Side-chain swaps in a minibinder designed against SarZ

Target, the HTH-type transcriptional regulator SarZ: MKNNKNLLLKNQLCFALYAATNSITRVYRPKLDKVGITYPQYLVLLVLWEFDGLTIKELATRLRLNSAMITPLVKRLEKIELIFRKRNSEDERKVNVFLTTKGKKLENSVSELQKQVASRTDLSDSNFYKLRDTLHNLVDTLSMDQSSSVVD

Starting binder, 90 residues: QKLTAEEVKELLKEYLDEVLEDYLSGAEKEDFVDMVLEQFEEEAKKSGDSEDPREILEKVMEAFQEQASLFPAEAVDAAEEVFERLEARQ

This is the structural model for those sequences.
């Protein structure tokens, strides 16, 4: 009896997450393109709309990306005048990232865009936030094992 | 004739620009390519005196795969073929 139900594709959490991510980002991309930003750029702006003036390292940490991935996004966003970079006055080795007036004003247009994408999920508010929180907890759990790989 | 790390980086840019044209918008392609090249420079600095292009490419591909969900799967697959092709030339 070769019925390992834990190996059925429909029972794979990893595949469900993979497919969901691809589907959601496909909905975002054409809408974001119309407002002149990419999906990775959108993620950077989400952080800055909440916490303006962060360093490159702080952005990377919040997005769970390495700094090599953040730096080019910041340069592109500066080129299209949505942000600007400024040397930290207390530590000139650090660079802080700030929204421009244009970048601040873009938030309202993107907020309407995000609502359109969220409505496509057809999830109740309760289920939406429950799923989000479950996924955050999963990521936190899995990340702790990487930081303690050495056995004493 | 083996290529230097800088020559491999330039070929990586050239091949990615060409291959990704069919999968990404201009802005998305620029983000993708810039992210890969920045990672390449970071890994090259870590390799120090060795600057072995094959080792650098392997580490760049590994680091990029960890964050590949930012882009369409088709584009990531196409880029991985470019990494493999350049790695094989070394």
């Amino acid at each position: 009896m070769k019925n390992n139900k834990n190996l059925l594709l429909k029972n794979q959490l990893c595949f469900a997450l993979y497919a969901a991510t691809n589907s959601i980002t496909r909905v975002y991309r054409p809408k974001l393109d119309k407002v002149g930003i990419t999906y990775p750029q959108y993620l950077v702006l989400l952080v800055l709309w909440e916490f303006d003036g962060l360093t490159i390292k702080e952005l990377a940490t919040r997005l769970r990306l390495n700094s090599a991935m953040i730096t080019p996004l910041v340069k592109r966003l500066e080129k299209i005048e949505l942000i600007f970079r400024k040397r930290n006055s207390e530590d000139e080795r650090k660079v802080n990232v700030f929204l421009t007036t244009k970048g601040k004003k873009l938030e309202n247009s993107v907020s309407e865009l995000q609502k359109q994408v969220a409505s496509r999920t057809d999830l109740s508010d309760s289920n939406f936030y429950k799923l989000r929180d479950t996924l955050h907890n999963l990521v936190d759990t899995l990340s702790m094992d990487q930081s303690s790989s050495v056995v004493d | 004739q083996k290529l230097t790390a800088e020559e491999v980086k330039e070929l990586l840019k050239e091949y990615l620009d060409e291959v990704l044209e069919d999968y990404l918008s201009g802005a998305e392609k620029e983000d993708f390519v810039d992210m890969v090249l920045e990672q390449f420079e970071e890994e090259a600095k870590k390799s120090g005196d060795s600057e072995d292009p094959r080792e650098i490419l392997e580490k760049v591909m590994e680091a990029f795969q960890e964050q590949a969900s930012l882009f369409p799967a088709e584009a990531v697959d196409a880029a991985e073929e470019v990494f493999e092709r350049l790695e094989a030339r070394q």

The site was largely helical. It combined a nonpolar patch on the target (P40, L43, L65, A68, M69, P72 and L73) with polar T38, Q41 and N66 and the positive charges of R29 and R76. The binder met it with helix 2, helix 3 and the following loop. Every structure and outcome here came from computation, with no binding measured. Each design was compared with the reference, the best binder up to that point, and all swap positions are the binder's.

Design 1 swapped E to A at position 28 and F to Y at 71, and ranked far worse. Binder E28 had formed a salt bridge with target R29, and binder F71 had rested on target P40. The variant could not be placed reliably, perhaps because alanine gave up the charge pair or because tyrosine brought a hydroxyl to a nonpolar contact.

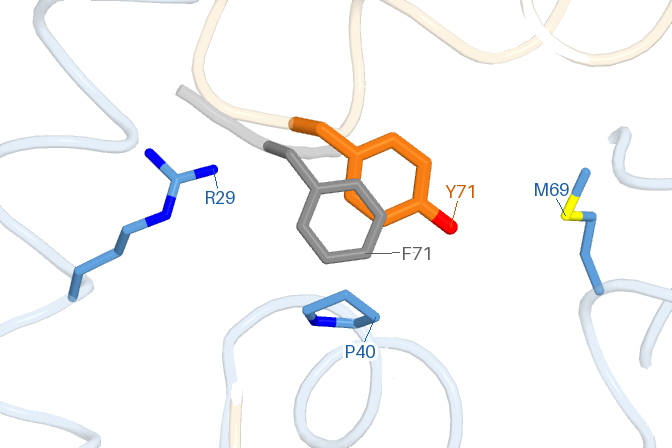
F to Y at 71, laid onto the reference pose near target R29, P40 and M69, with the old side chain gray, the new one orange and target residues blue. The close-ups each come from a single predicted structure, whose polar contacts are dashed; the text follows the consensus of the predictions, so the two can differ.

Design 2, with E to Q at position 30 and M to I at 35, ranked better. Both lay in helix 2. Glutamine stayed against target R76 without the former salt bridge. Isoleucine kept methionine's contacts with target M69 and L73 and added P72, while target M69 exchanged binder F64 for L70 as a partner. The branched side chain may have fitted the patch more snugly, although neither swap was tested alone. Both were carried forward.

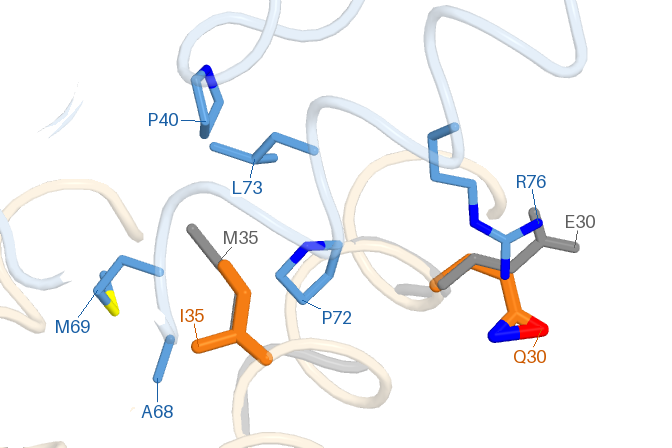
M to I at 35 and E to Q at 30, with target M69, P72, L73 and R76.

Design 3 combined E to R at position 28, I to L at 35 and Q to E at 67. It ranked far worse, and its binding mode was uncertain. Arginine put a like charge where glutamate had paired with target R29. Leucine reshaped a central nonpolar contact, and glutamate lacked the amide with which binder Q67 could donate a hydrogen bond to the backbone of target N66. Any of these could have contributed.

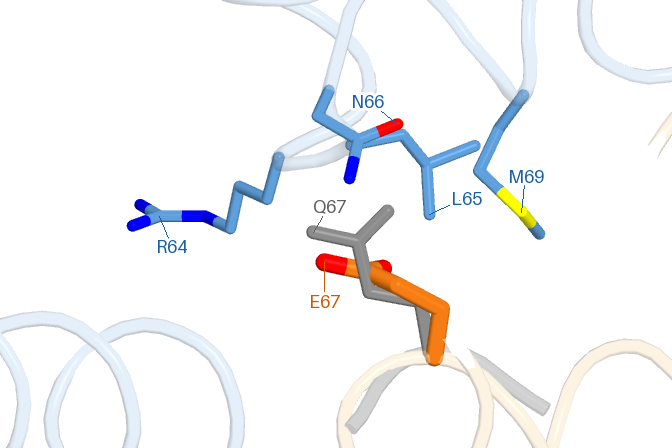
Q to E at 67, overlaid on the reference pose beside target L65, N66 and M69.

Swapping Q to K at position 30 and S to K at 69 made design 4 rank far worse. Binder Q30 had lain against target R76, whereas S69, in the loop, had only grazed target T21. No dependable pose emerged, so repulsion between the new lysine and R76 remained a plausible guess.

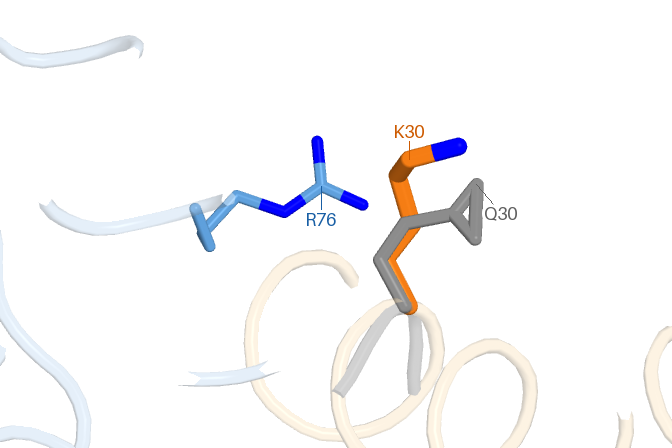
Q to K at 30, with target R76.

Design 5 carried Q to W at position 39 and A to L at 73, and ranked worse. Tryptophan extended the contact from target A68 to M69, while leucine, in helix 4, touched target Y18 as alanine had. Salt bridges appeared from binder D31 to target R76 and from binder E38 to target K75, but binder D34 slipped off target P72, and E38 off target A68. The added bulk may have disturbed the seating of helix 2.

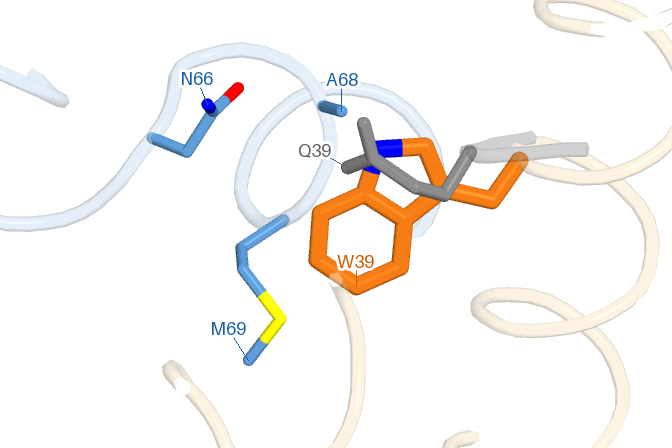
Q to W at 39, beside target N66, A68 and M69.

In design 6, A to T at position 27 and E to M at 38 gave a worse rank. Threonine firmed up a marginal contact with target T38, and methionine added target T71 to the A68 and P72 that glutamate had reached. These gains did not explain the decline.

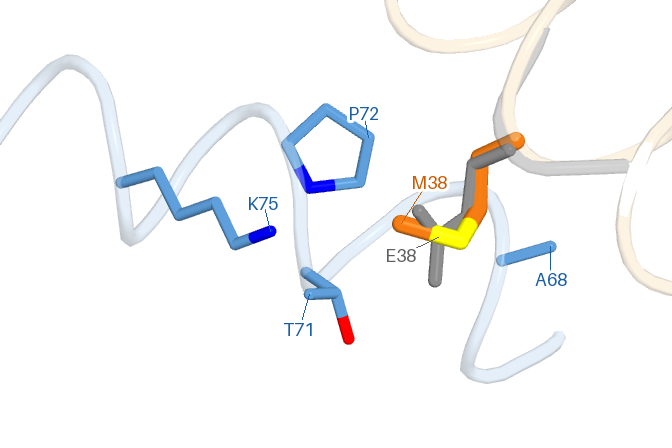
E to M at 38, among target A68, T71, P72 and K75.

Design 7 swapped Q to M at position 67, P to A at 72 and E to N at 74. It ranked far worse and had no trustworthy placement. Methionine could not replace glutamine's hydrogen bond to the backbone of target N66. Alanine removed a rigid loop residue that had leaned on target R29, and asparagine lacked the charge for a salt bridge to target R26. The three possible costs could not be separated.

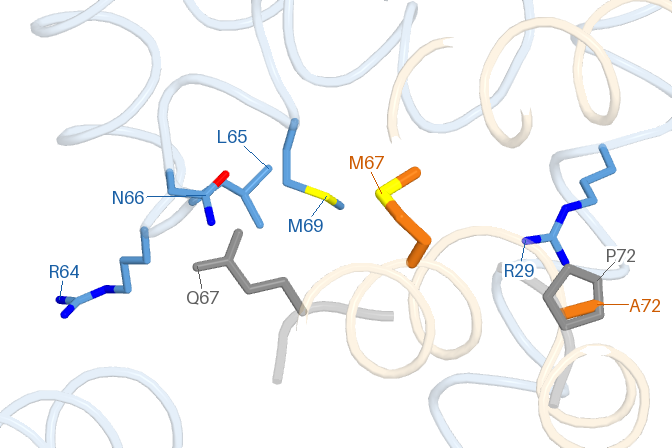
Q to M at 67 and P to A at 72, superimposed on the reference pose with target R29, L65, N66 and M69.

Design 8, bearing Q to D at position 30, I to L at 35 and E to F at 42, also ranked far worse. The original residues had met target R76, the patch around target M69 and target A68, respectively. Aspartate might have paired with R76, yet the complex could not be modelled with confidence. Leucine at 35 had also appeared in design 3, which made it a suspect without isolating it.

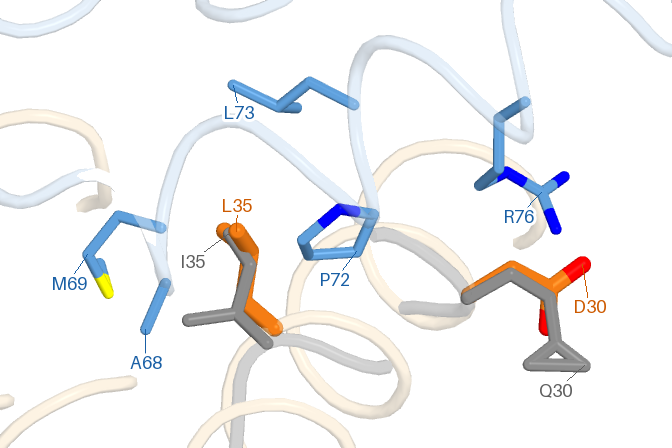
I to L at 35 and Q to D at 30, with target M69, P72, L73 and R76.

With A to T at position 27 and A to F at 73, design 9 ranked worse. Threonine again settled against target T38, and phenylalanine reached target N22 as well as Y18. The contacts gave no clear cause, although each swap echoed an earlier decline: threonine at 27 in design 6 and a larger residue at 73 in design 5.

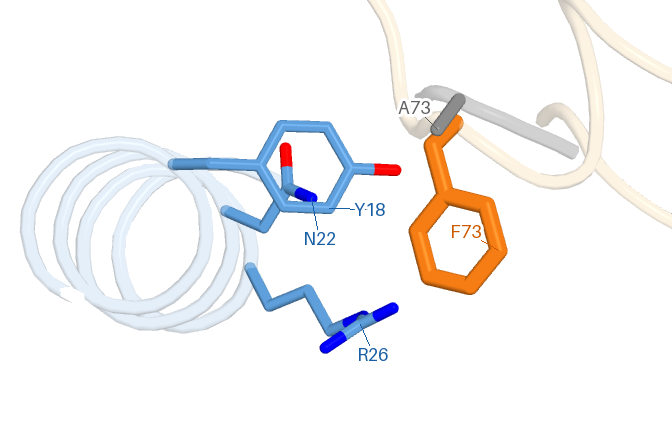
A to F at 73, next to target Y18, N22 and R26.

Design 10 paired D to N at position 31 with L to A at 70 and ranked far worse, leaving the pose unresolved. Binder D31 had hydrogen-bonded to target T38 and Q41, and a neutral amide may have accepted those bonds less well. Binder L70 had covered target P40, L65 and M69, a surface probably too broad for alanine.

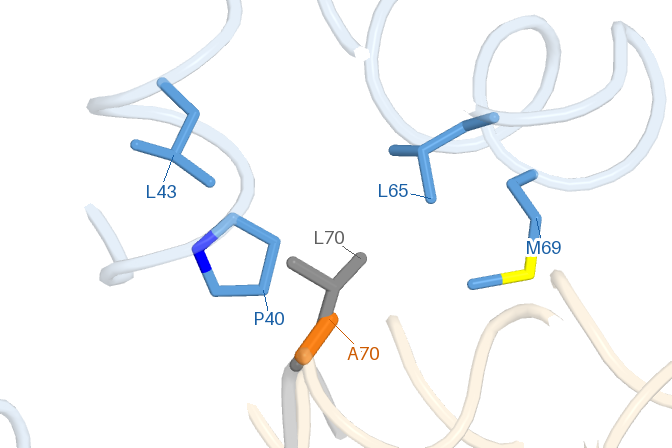
L to A at 70, laid onto the reference pose among target P40, L43, L65 and M69.

Design 11 swapped Q to M at position 39 and L to I at 70, and ranked better. Methionine lay across target A68 and M69, where glutamine had reached only A68. Tryptophan had touched the same pair, so any benefit may have depended on a slimmer, flexible chain. Isoleucine retained target P40, L65 and M69 and added L43, although the loop's backbone hydrogen bond to target R29 disappeared. Fuller nonpolar packing plausibly outweighed that loss, and both swaps entered the reference.

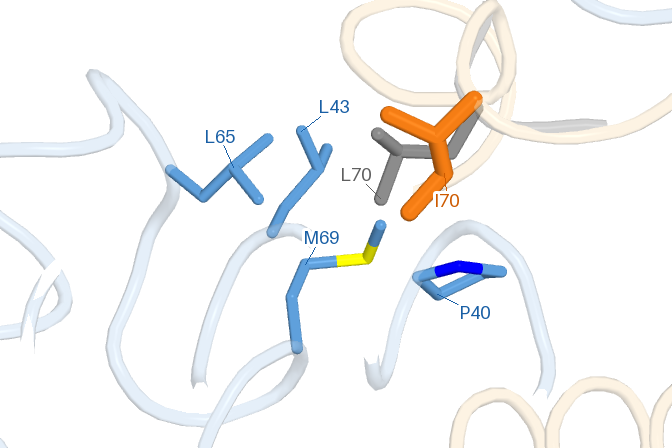
L to I at 70, with target P40, L43, L65 and M69.

For design 12, D to Q at position 31 and M to Y at 39 produced a far worse rank. Glutamine kept the hydrogen bond to target Q41 but lost the one to T38, reaching instead to target R76 and the backbone of target P72. Tyrosine added target N66, while binder Q67 left target M69 and bonded to the backbone of target R64. Both larger side chains may have shifted a close-fitting arrangement.

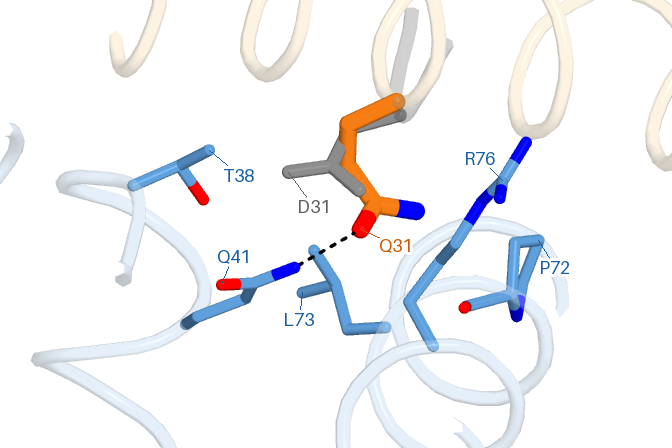
D to Q at 31, among target T38, Q41, P72, L73 and R76.

Design 13, with E to Q at position 38 and F to L at 71, ranked far worse. Glutamine preserved the contacts with target A68 and P72. Leucine, however, lost the ring's hold on target P40 and found no lasting partner, and binder Q67 no longer packed against target N66. This pointed toward position 71, though the charge removed at 38 may also have mattered.

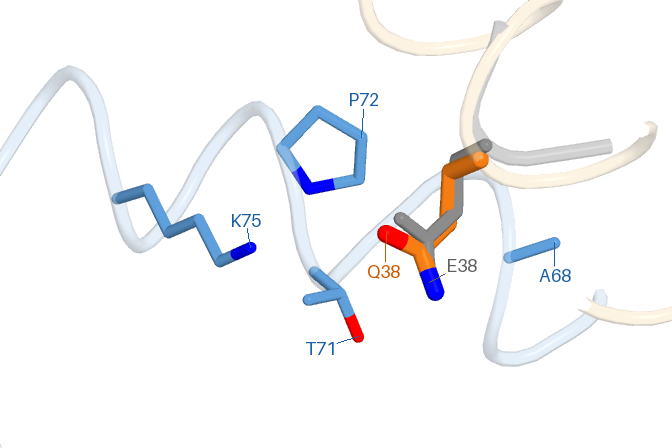
E to Q at 38, beside target A68, T71, P72 and K75.

Design 14 swapped D to F at position 31 and E to V at 42. It ranked far worse, with no settled binding mode. Binder E42 had only brushed target A68, so the likelier cause was a bulky ring replacing the aspartate that bonded to target T38 and Q41.

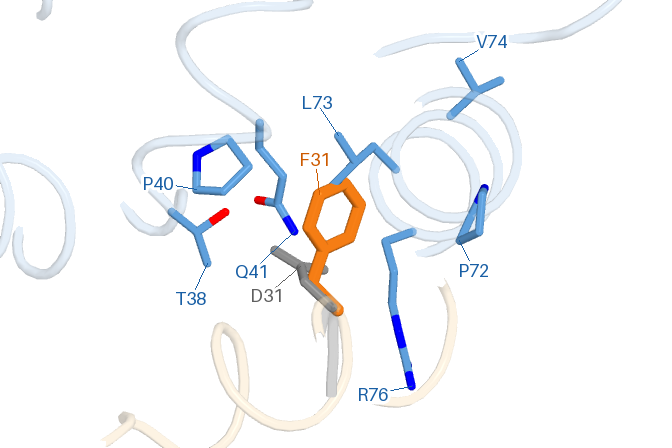
D to F at 31, overlaid on the reference pose with target T38, P40, Q41 and L73.

Design 15 combined E to A at position 10, E to Y at 38 and E to V at 43, and ranked better. Positions 10 and 43, in helices 1 and 2, made no persistent target contact before or after. Tyrosine covered target A68, T71 and P72, adding T71. Methionine had reached the same residues in design 6, so the flat ring may have suited this surface better, or the accompanying swaps may have made the difference. All three were kept.

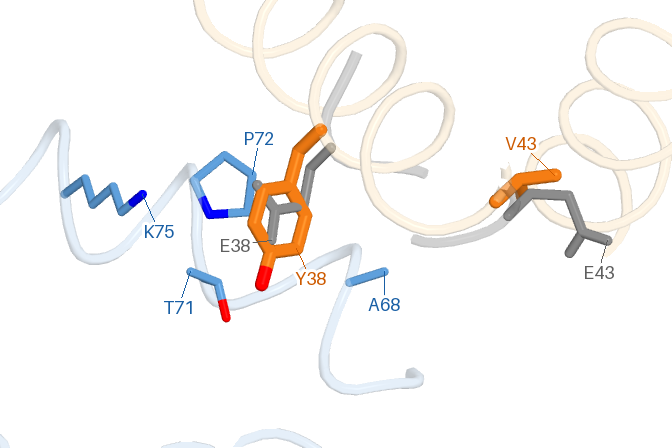
E to Y at 38 and E to V at 43, with target A68, T71, P72 and K75.

Design 15 was the best overall. It accumulated the swaps of designs 2, 11 and 15, ranked far better than the start and had a confidently predicted interface.

Its sequence: QKLTAEEVKALLKEYLDEVLEDYLSGAEKQDFVDIVLYMFEEVAKKSGDSEDPREILEKVMEAFQEQASIFPAEAVDAAEEVFERLEARQ

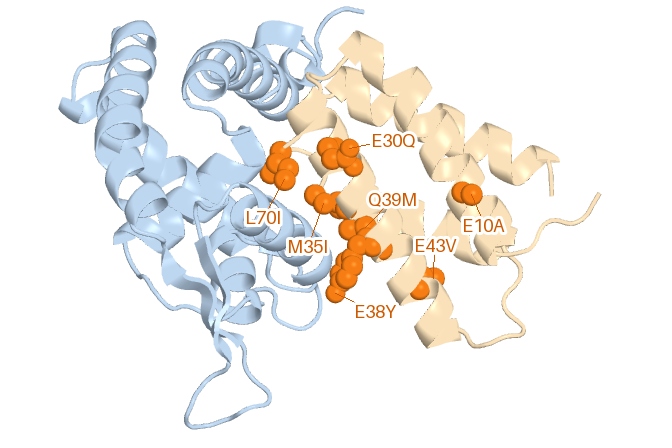
The final complex, with the target pale blue, the binder pale orange and side chains differing from the start as orange spheres.

Although swaps were always tested in groups, the predictions favored a closely fitted nonpolar center. On the binder, this meant isoleucine at 35 and 70 and methionine at 39 around target M69, tyrosine at 38 over target P72, and phenylalanine at 71 on target P40. They also favored specific polar partners: binder D31 for target T38 and Q41, E28 for target R29, D34 and Q30 for target R76, and Q67 for the backbone of target N66. They disfavored designs that put positive charge opposite those arginines, replaced binder D31, Q67 or F71, shrank position 70, or carried leucine at 35, threonine at 27, an aromatic ring at 39 or a bulky residue at 73. Additional contacts alone did not ensure better predicted binding.